Mutating a nanobody against a plasmid maintenance system antidote protein

The target was the plasmid maintenance system antidote protein from Gammaproteobacteria.

Target sequence: MTYQQHQPPHVGALIYRTYIEPFEHVSANKIASALGVAPSTFNRLLNGKSDLSPEMAVKLSAVLGGSAESWLRLQESYDLWQARQQVNTQSLRRMKFDEPSMSQAATA

Starting nanobody, numbered sequentially along the chain: EVQLVESGGGQVETGGSLRLSCQASGSTSSIFLMAWFRQRPGKEREFVATIFIEFGFTTYGSSVKGRFTISRDNAKSTVYLQMNSLKPEDTAVYYCYAVVNRRNSWGQGTQVTVSS

Computed backbone of the complex, before any changes:
């Protein structure tokens, strides 16, 4: 079974651990400058304090590579994991959609 | 824990090709991405390529884009680096790297030497 008992890494942590941590001379400020964003904006992303926006995904695609869509999918995966921990679906039921034409005609 | 073992390094002439392999073992289901880095003599480590395991999403360093291709064989827990149109500047030790749940892992490195 591959289920994790803890949350998956935020996209900011993946960026840090891939593009910053392995290097002696790459800083968050250097990447923020390349992205054309304030260091505080980028640091919030790296620390998981903000979500990855579509605008940031386009910038990451240009500077770090990959596609904006793929960067957004990483954020989506994190967000879904969070939501699955918070939302209880056992009380929710699959809705059945009746054949509506006969019932609706009767009320019209 | 995840252990990474590189293979496929060696000597090749300018314009040639090599294929590196990195086999992962241990808790491989906890790997989120795998990557190749390289270190040229007297230089800092450089980013080469990344593949995100879940999606197969790849990114490349600007100096290798169009010449190198990272790929994955899920059945073998193996990642490859196909290196084409090799140049003397590609001479380096190539390291496999994995971002695993709590702990990153590095391979031992494999030497690639491109002769002129």

All structures and binding changes here were computed predictions, not laboratory observations.

The first variant made Val99Ile in the binder's CDR3, where valine packed against target Arg17. When we introduced it, we saw tighter predicted binding. Isoleucine kept Arg17 and also reached target Leu14, so its extra carbon probably extended the hydrophobic contact. This became the current lead.

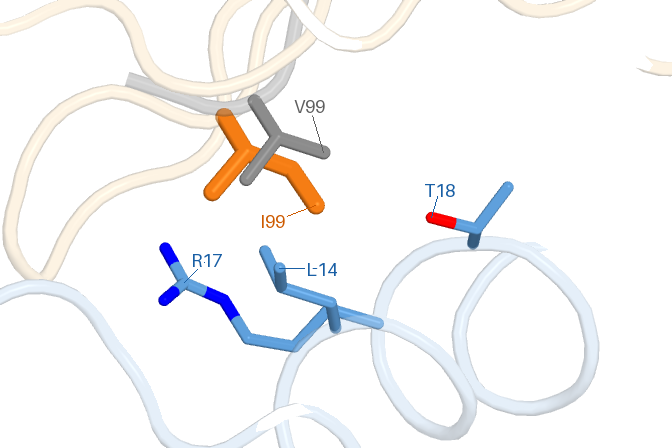
Val99Ile beside target Leu14, Arg17 and Thr18, with the old side chain gray, the new one orange and target residues blue. These views use one predicted model apiece and draw its polar contacts as dashes; the text goes by what most predictions agree on, which may be fewer bonds.

Next came Leu33Tyr, Thr59Ile and Arg102Tyr. Leu33 had rested on target Thr18, Thr59 had hydrogen-bonded to target Tyr19 and touched Gly65, and Arg102 had grazed target Arg17. What the trio did was sharply reduce predicted binding. Tyr33 gained a hydrogen bond to Thr18 and Tyr102 reached target Pro9, but Ile59, lacking a hydroxyl, lost the Tyr19 bond. That loss may have contributed, though it was not isolated.

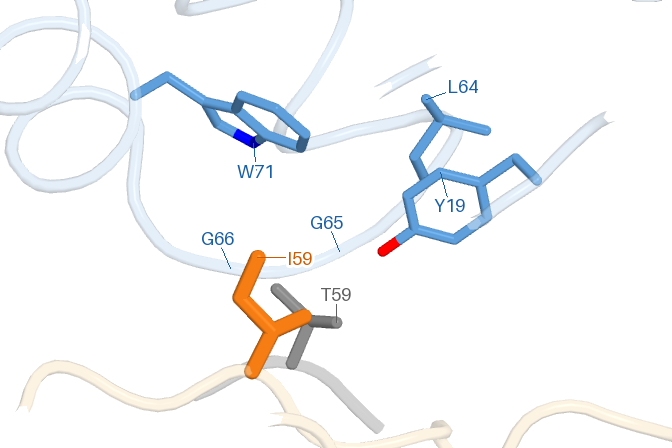
Thr59Ile near target Tyr19, Gly65, Gly66 and Trp71.

Thr50Met changed a CDR2 residue that only brushed target Thr18 and Tyr19. Introducing it greatly lowered predicted binding. The complex could not be modelled with confidence, leaving no reliable contacts to explain the drop.

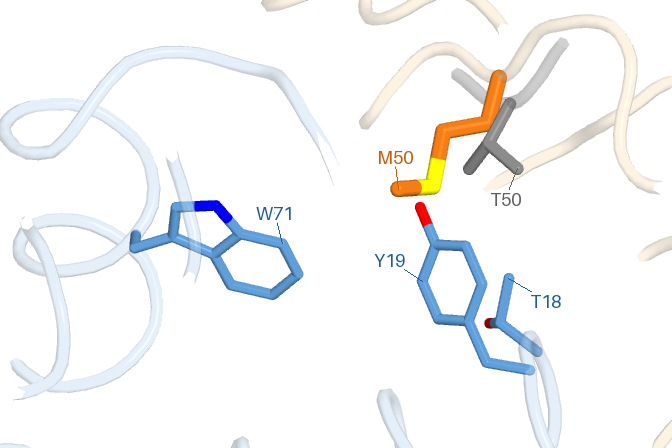
Thr50Met near target Thr18, Tyr19 and Trp71.

Phe52Tyr, Val100Thr and Asn101Asp went in together. Phe52 had packed on target Leu14, Trp71 and Leu74, Val100 had grazed Arg17, and Asn101's backbone had hydrogen-bonded to that arginine. As for this variant, it was predicted to bind more tightly. Tyr52 kept both leucines, Thr100's backbone bonded to Arg17, and Asp101 hydrogen-bonded to target His6, which binder Ser30 now also touched. Better anchoring of His6 may have helped, but no single mutation could be credited. All three entered the current lead.

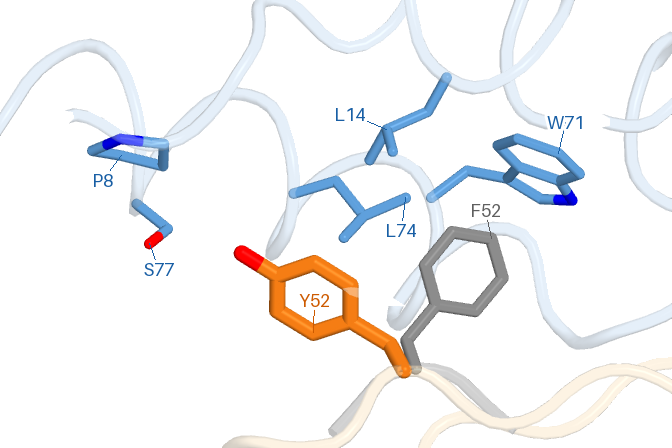
Phe52Tyr near target Leu14, Trp71 and Leu74.

Phe32Ile replaced a CDR1 ring lying along target His6, Gln7, Pro8 and Pro9. With it in place, we saw looser predicted binding. Isoleucine reached only Pro9, and binder Ser30 and Asp101 lost their His6 contact and hydrogen bond, respectively. The broad ring apparently helped hold this target loop in position.

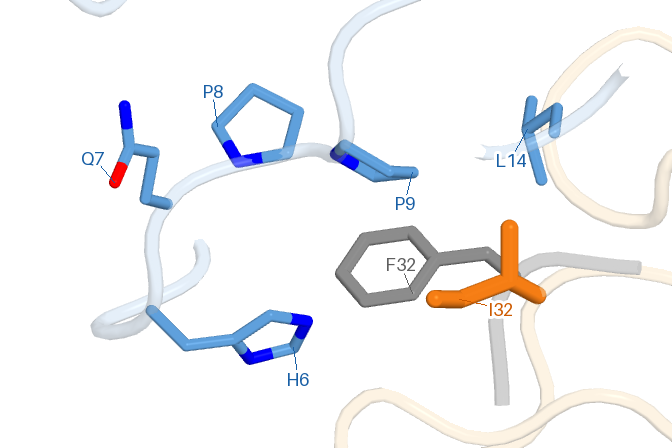
Phe32Ile beside target His6, Gln7, Pro8 and Pro9.

Tyr52Glu altered the CDR2 residue resting on target Leu14 and Leu74. Its effect was to reduce predicted binding. Glutamate kept only Leu74, and a charged group probably suited this hydrophobic patch poorly.

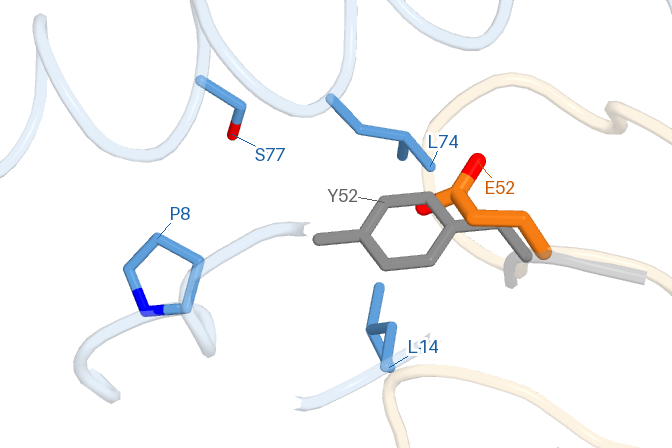
Tyr52Glu beside target Leu14 and Leu74.

Phe55Trp, Asp101Thr and Arg102Tyr were combined next. Phe55 had packed on target Arg73 and Leu74, Asp101 had bonded to target His6, and Arg102 had skimmed Arg17. Introducing them left predicted binding essentially intact. Trp55 covered the same residues, Thr101 still hydrogen-bonded to His6, and Tyr102 remained marginal, suggesting that the important interactions survived. The current lead was kept.

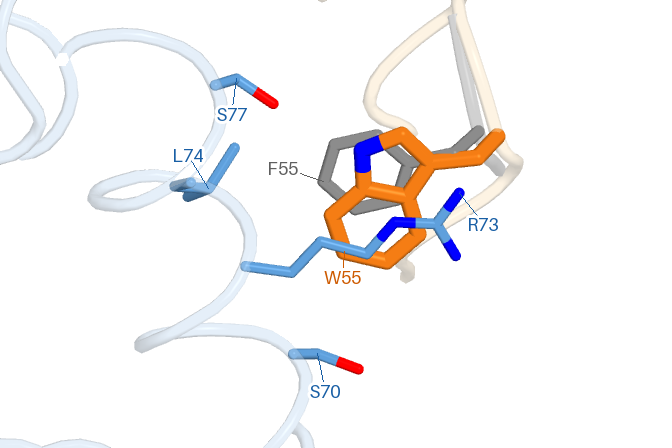
Phe55Trp near target Ser70, Arg73 and Leu74.

Phe32Thr returned to the ring spanning target His6 through Pro9. This variant was predicted to bind more loosely. Like isoleucine, threonine touched only Pro9, and the same His6 interactions disappeared. Since polar and nonpolar replacements behaved alike, the ring's size and shape probably mattered most.

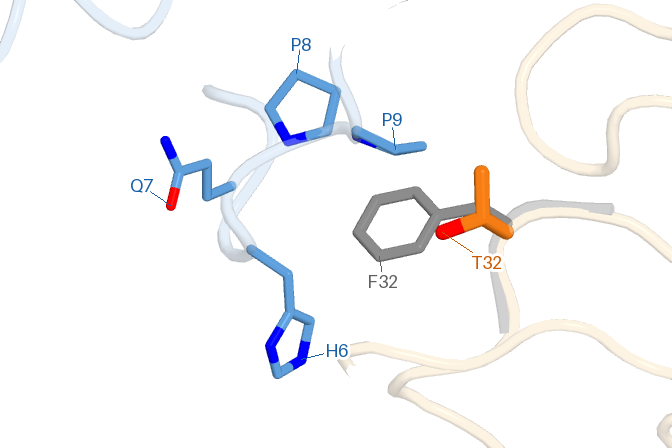
Phe32Thr beside target His6, Gln7, Pro8 and Pro9.

The next variant carried Ser30Thr, Glu54Val and Asn104Asp. Ser30 had touched target His6, Glu54 had no steady partner, and Asn104 had hydrogen-bonded to both target Arg17 and Glu21. On introducing these, we saw much looser predicted binding. Thr30 barely reached His6, while Val54 met target Tyr3. Asp104 formed a salt bridge with Arg17 but sat near the like charge of Glu21. A neutral amide may better suit that mixed pair, although the other mutations could have shared the blame.

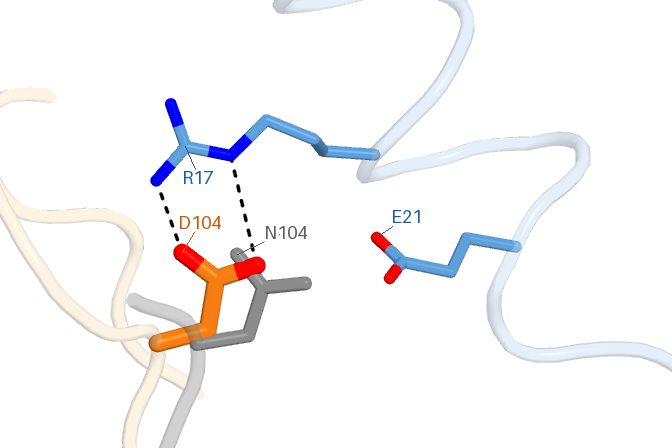
Asn104Asp beside target Arg17 and Glu21.

Phe32Leu, Tyr52Trp and Asp101Ser changed the residues facing target His6 through Pro9, the Leu14–Leu74 patch, and His6, respectively. What they did was cut predicted binding steeply. Trp52 retained both leucines, but Leu32 touched only Pro9, Ser101 made no bond to His6, and binder Ile99 lost Leu14. Releasing the His6 loop probably accounted for part of the drop.

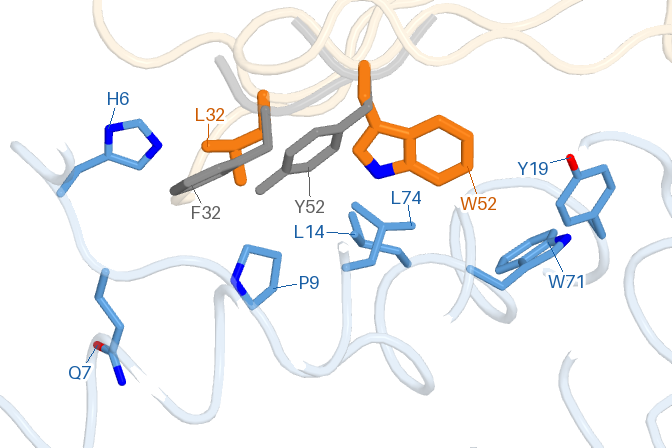
Tyr52Trp and Phe32Leu near target His6, Pro9, Leu14 and Leu74.

Arg103Asp changed a CDR3 residue that hydrogen-bonded to target Arg17 through its backbone. Introducing it lowered predicted binding. The backbone bond persisted, so the contacts did not explain the result.

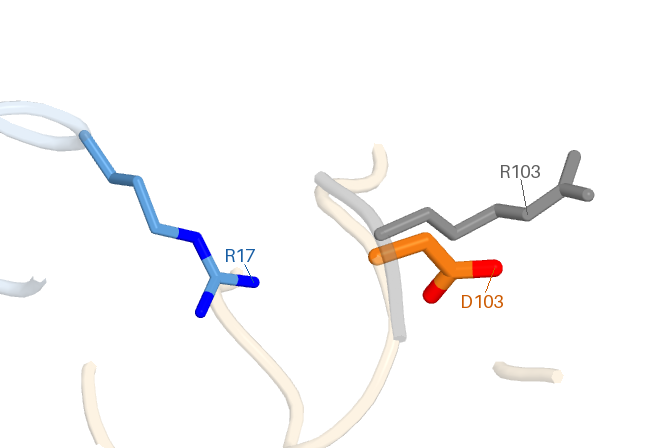
Arg103Asp beside target Arg17.

Ile99Leu swapped in an isomer at the position packing on target Leu14 and Arg17. This binder was predicted to hold the target more loosely. Leucine kept both contacts, although binder Arg45 lost a hydrogen bond to the backbone of target Pro22. Isoleucine's branching may simply have fitted better.

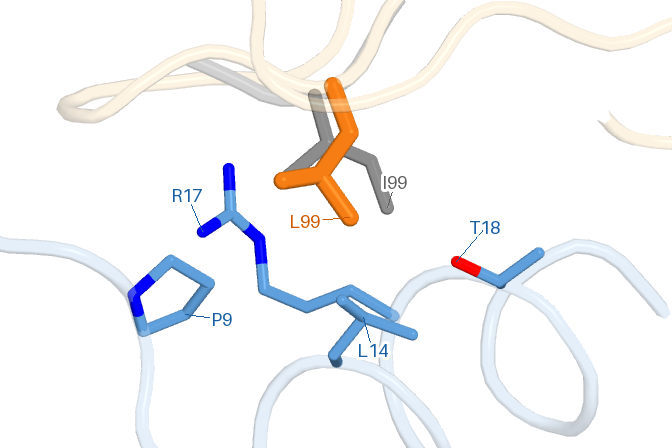
Ile99Leu near target Leu14, Arg17 and Thr18.

Phe55Trp was then tested alone, at the ring lying on target Arg73 and Leu74. When we introduced it, predicted binding held about steady. Tryptophan added target Ser70 without evident benefit, suggesting room for either ring. The current lead retained phenylalanine.

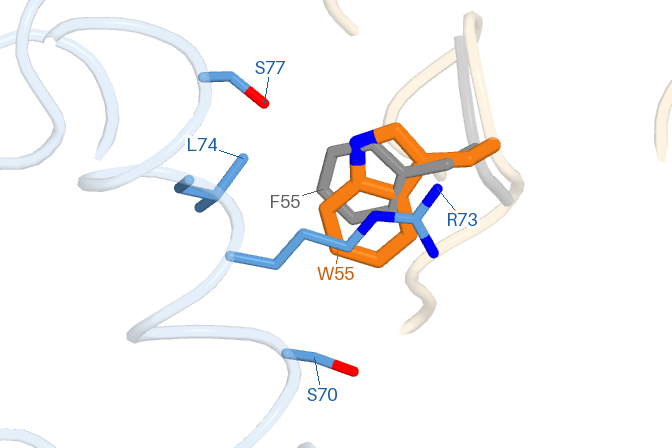
Phe55Trp beside target Ser70, Arg73 and Leu74.

Thr28Val was combined with two reversions, Tyr52Phe and Ile99Val. Thr28 had no stable contact, Tyr52 had touched target Leu14 and Leu74, and Ile99 had touched Leu14 and Arg17. Their joint effect was to reduce predicted binding. Val28 found no partner, Phe52 regained target Trp71, and Val99 lost Leu14. That loss agreed with the earlier preference for isoleucine, though it was not isolated here.

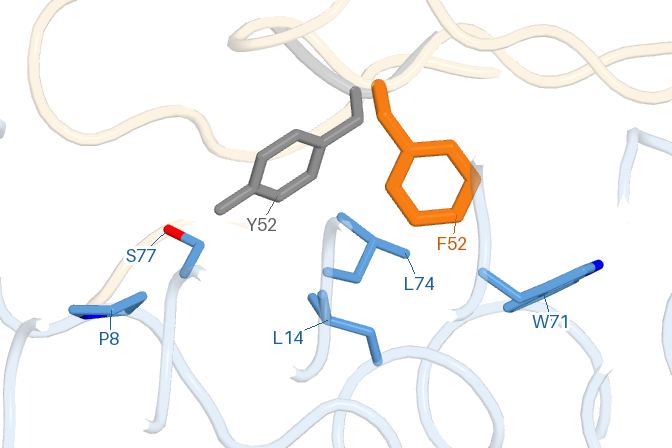
Tyr52Phe near target Leu14, Trp71 and Leu74.

Phe57Val shortened a CDR2 residue that packed on target Gly66, Ser70, Trp71 and Leu74. Introducing it lowered predicted binding drastically. Valine reached only Ser70, and neighboring binder Phe55 lost Leu74. The ring probably both filled this surface and supported the adjacent packing.

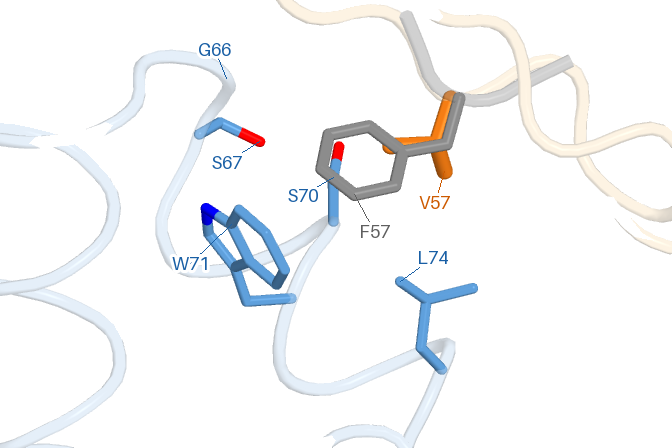
Phe57Val near target Gly66, Ser70, Trp71 and Leu74.

Ser30Asn, Thr59Ser and Arg103Leu followed. Ser30 had touched target His6, Thr59 had bonded to target Tyr19 and packed on Gly65, and Arg103's backbone had bonded to Arg17. This combination was predicted to bind more loosely. Leu103 kept the backbone bond, but Asn30 and Ser59 only grazed the target. Serine lost the Tyr19 bond despite having a hydroxyl, so threonine's methyl may have helped orient that group. Individual effects remained unresolved.

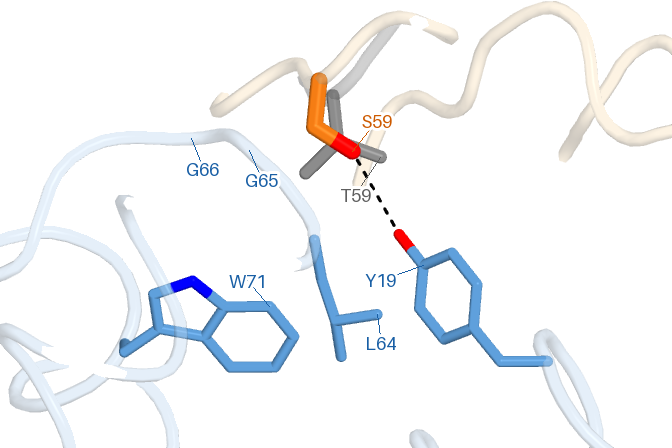
Thr59Ser near target Tyr19, Leu64, Gly65 and Gly66.

Thr50Met was tried again, now alongside Tyr52, Thr100 and Asp101, with Thr50 still just brushing target Thr18 and Tyr19. When we introduced it, we saw tighter predicted binding. Methionine itself made little contact, but binder framework residue Phe47 now packed on Thr18. Any benefit was probably indirect and, given the earlier result, dependent on the surrounding sequence. This became the current lead.

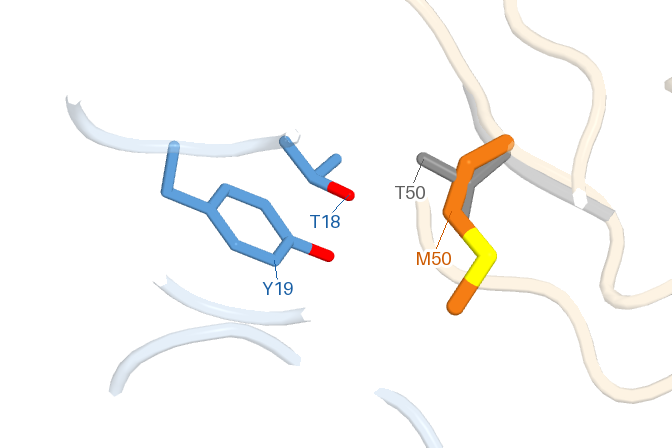
Thr50Met beside target Thr18 and Tyr19.

Tyr52Trp, on its own, enlarged the ring against target Leu14 and Leu74. What it did was reduce predicted binding severely. Tryptophan kept both leucines, but binder Phe32 lost target His6 and Gln7, and binder Phe57 lost target Trp71. The extra bulk probably disturbed the packing on either side, and the mutation was not kept.

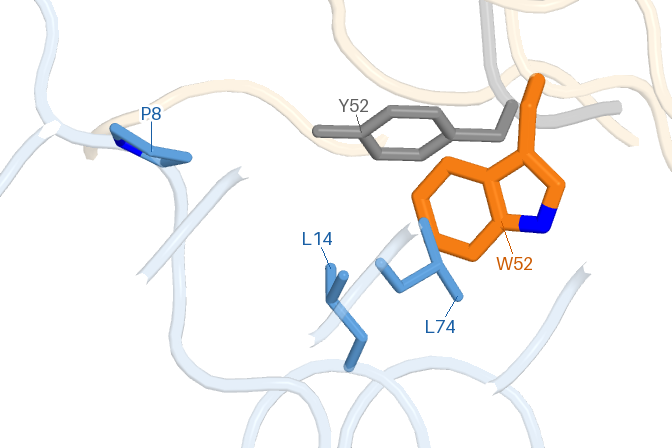
Tyr52Trp near target Pro8, Leu14 and Leu74.

The best design carried Thr50Met, Phe52Tyr, Val99Ile, Val100Thr and Asn101Asp. It had a confidently modelled interface and was predicted to bind far better than the starting nanobody.

Final sequence: EVQLVESGGGQVETGGSLRLSCQASGSTSSIFLMAWFRQRPGKEREFVAMIYIEFGFTTYGSSVKGRFTISRDNAKSTVYLQMNSLKPEDTAVYYCYAITDRRNSWGQGTQVTVSS

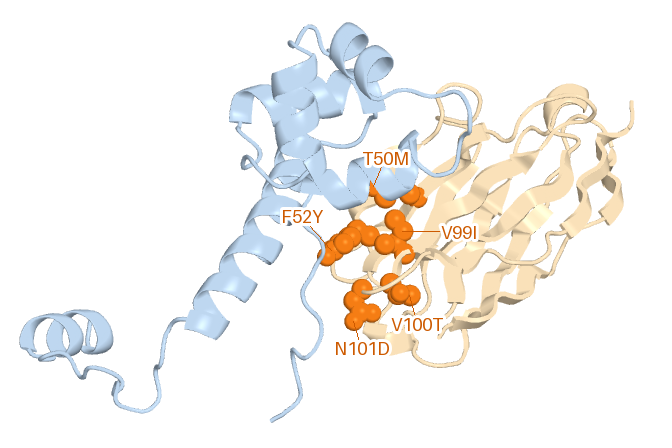
The final complex, with the target pale blue, the binder pale orange and side chains that differ from the start shown as orange spheres.

Overall, the predictions favored aromatic binder residues at three sites: Phe32 along target His6 through Pro9, Tyr52 on target Leu14 and Leu74, and Phe57 against target Trp71 and its neighbors. Position 55 accepted phenylalanine or tryptophan, position 99 preferred isoleucine, and Met50 helped only in the later sequence. Framework residues Phe37 and Trp106 covered target Pro22, though they were never varied.

The favored design also kept well-placed polar groups: binder Thr59 for target Tyr19, Asp101 for target His6, neutral Asn104 for target Arg17 and Glu21, and CDR3 backbone bonds to Arg17. The predictions argued against smaller side chains at binder positions 32 and 57, glutamate or tryptophan at 52, leucine at 99 and aspartate at 103. Less certainly, they also disfavored replacing Thr59 or putting a negative charge at 104.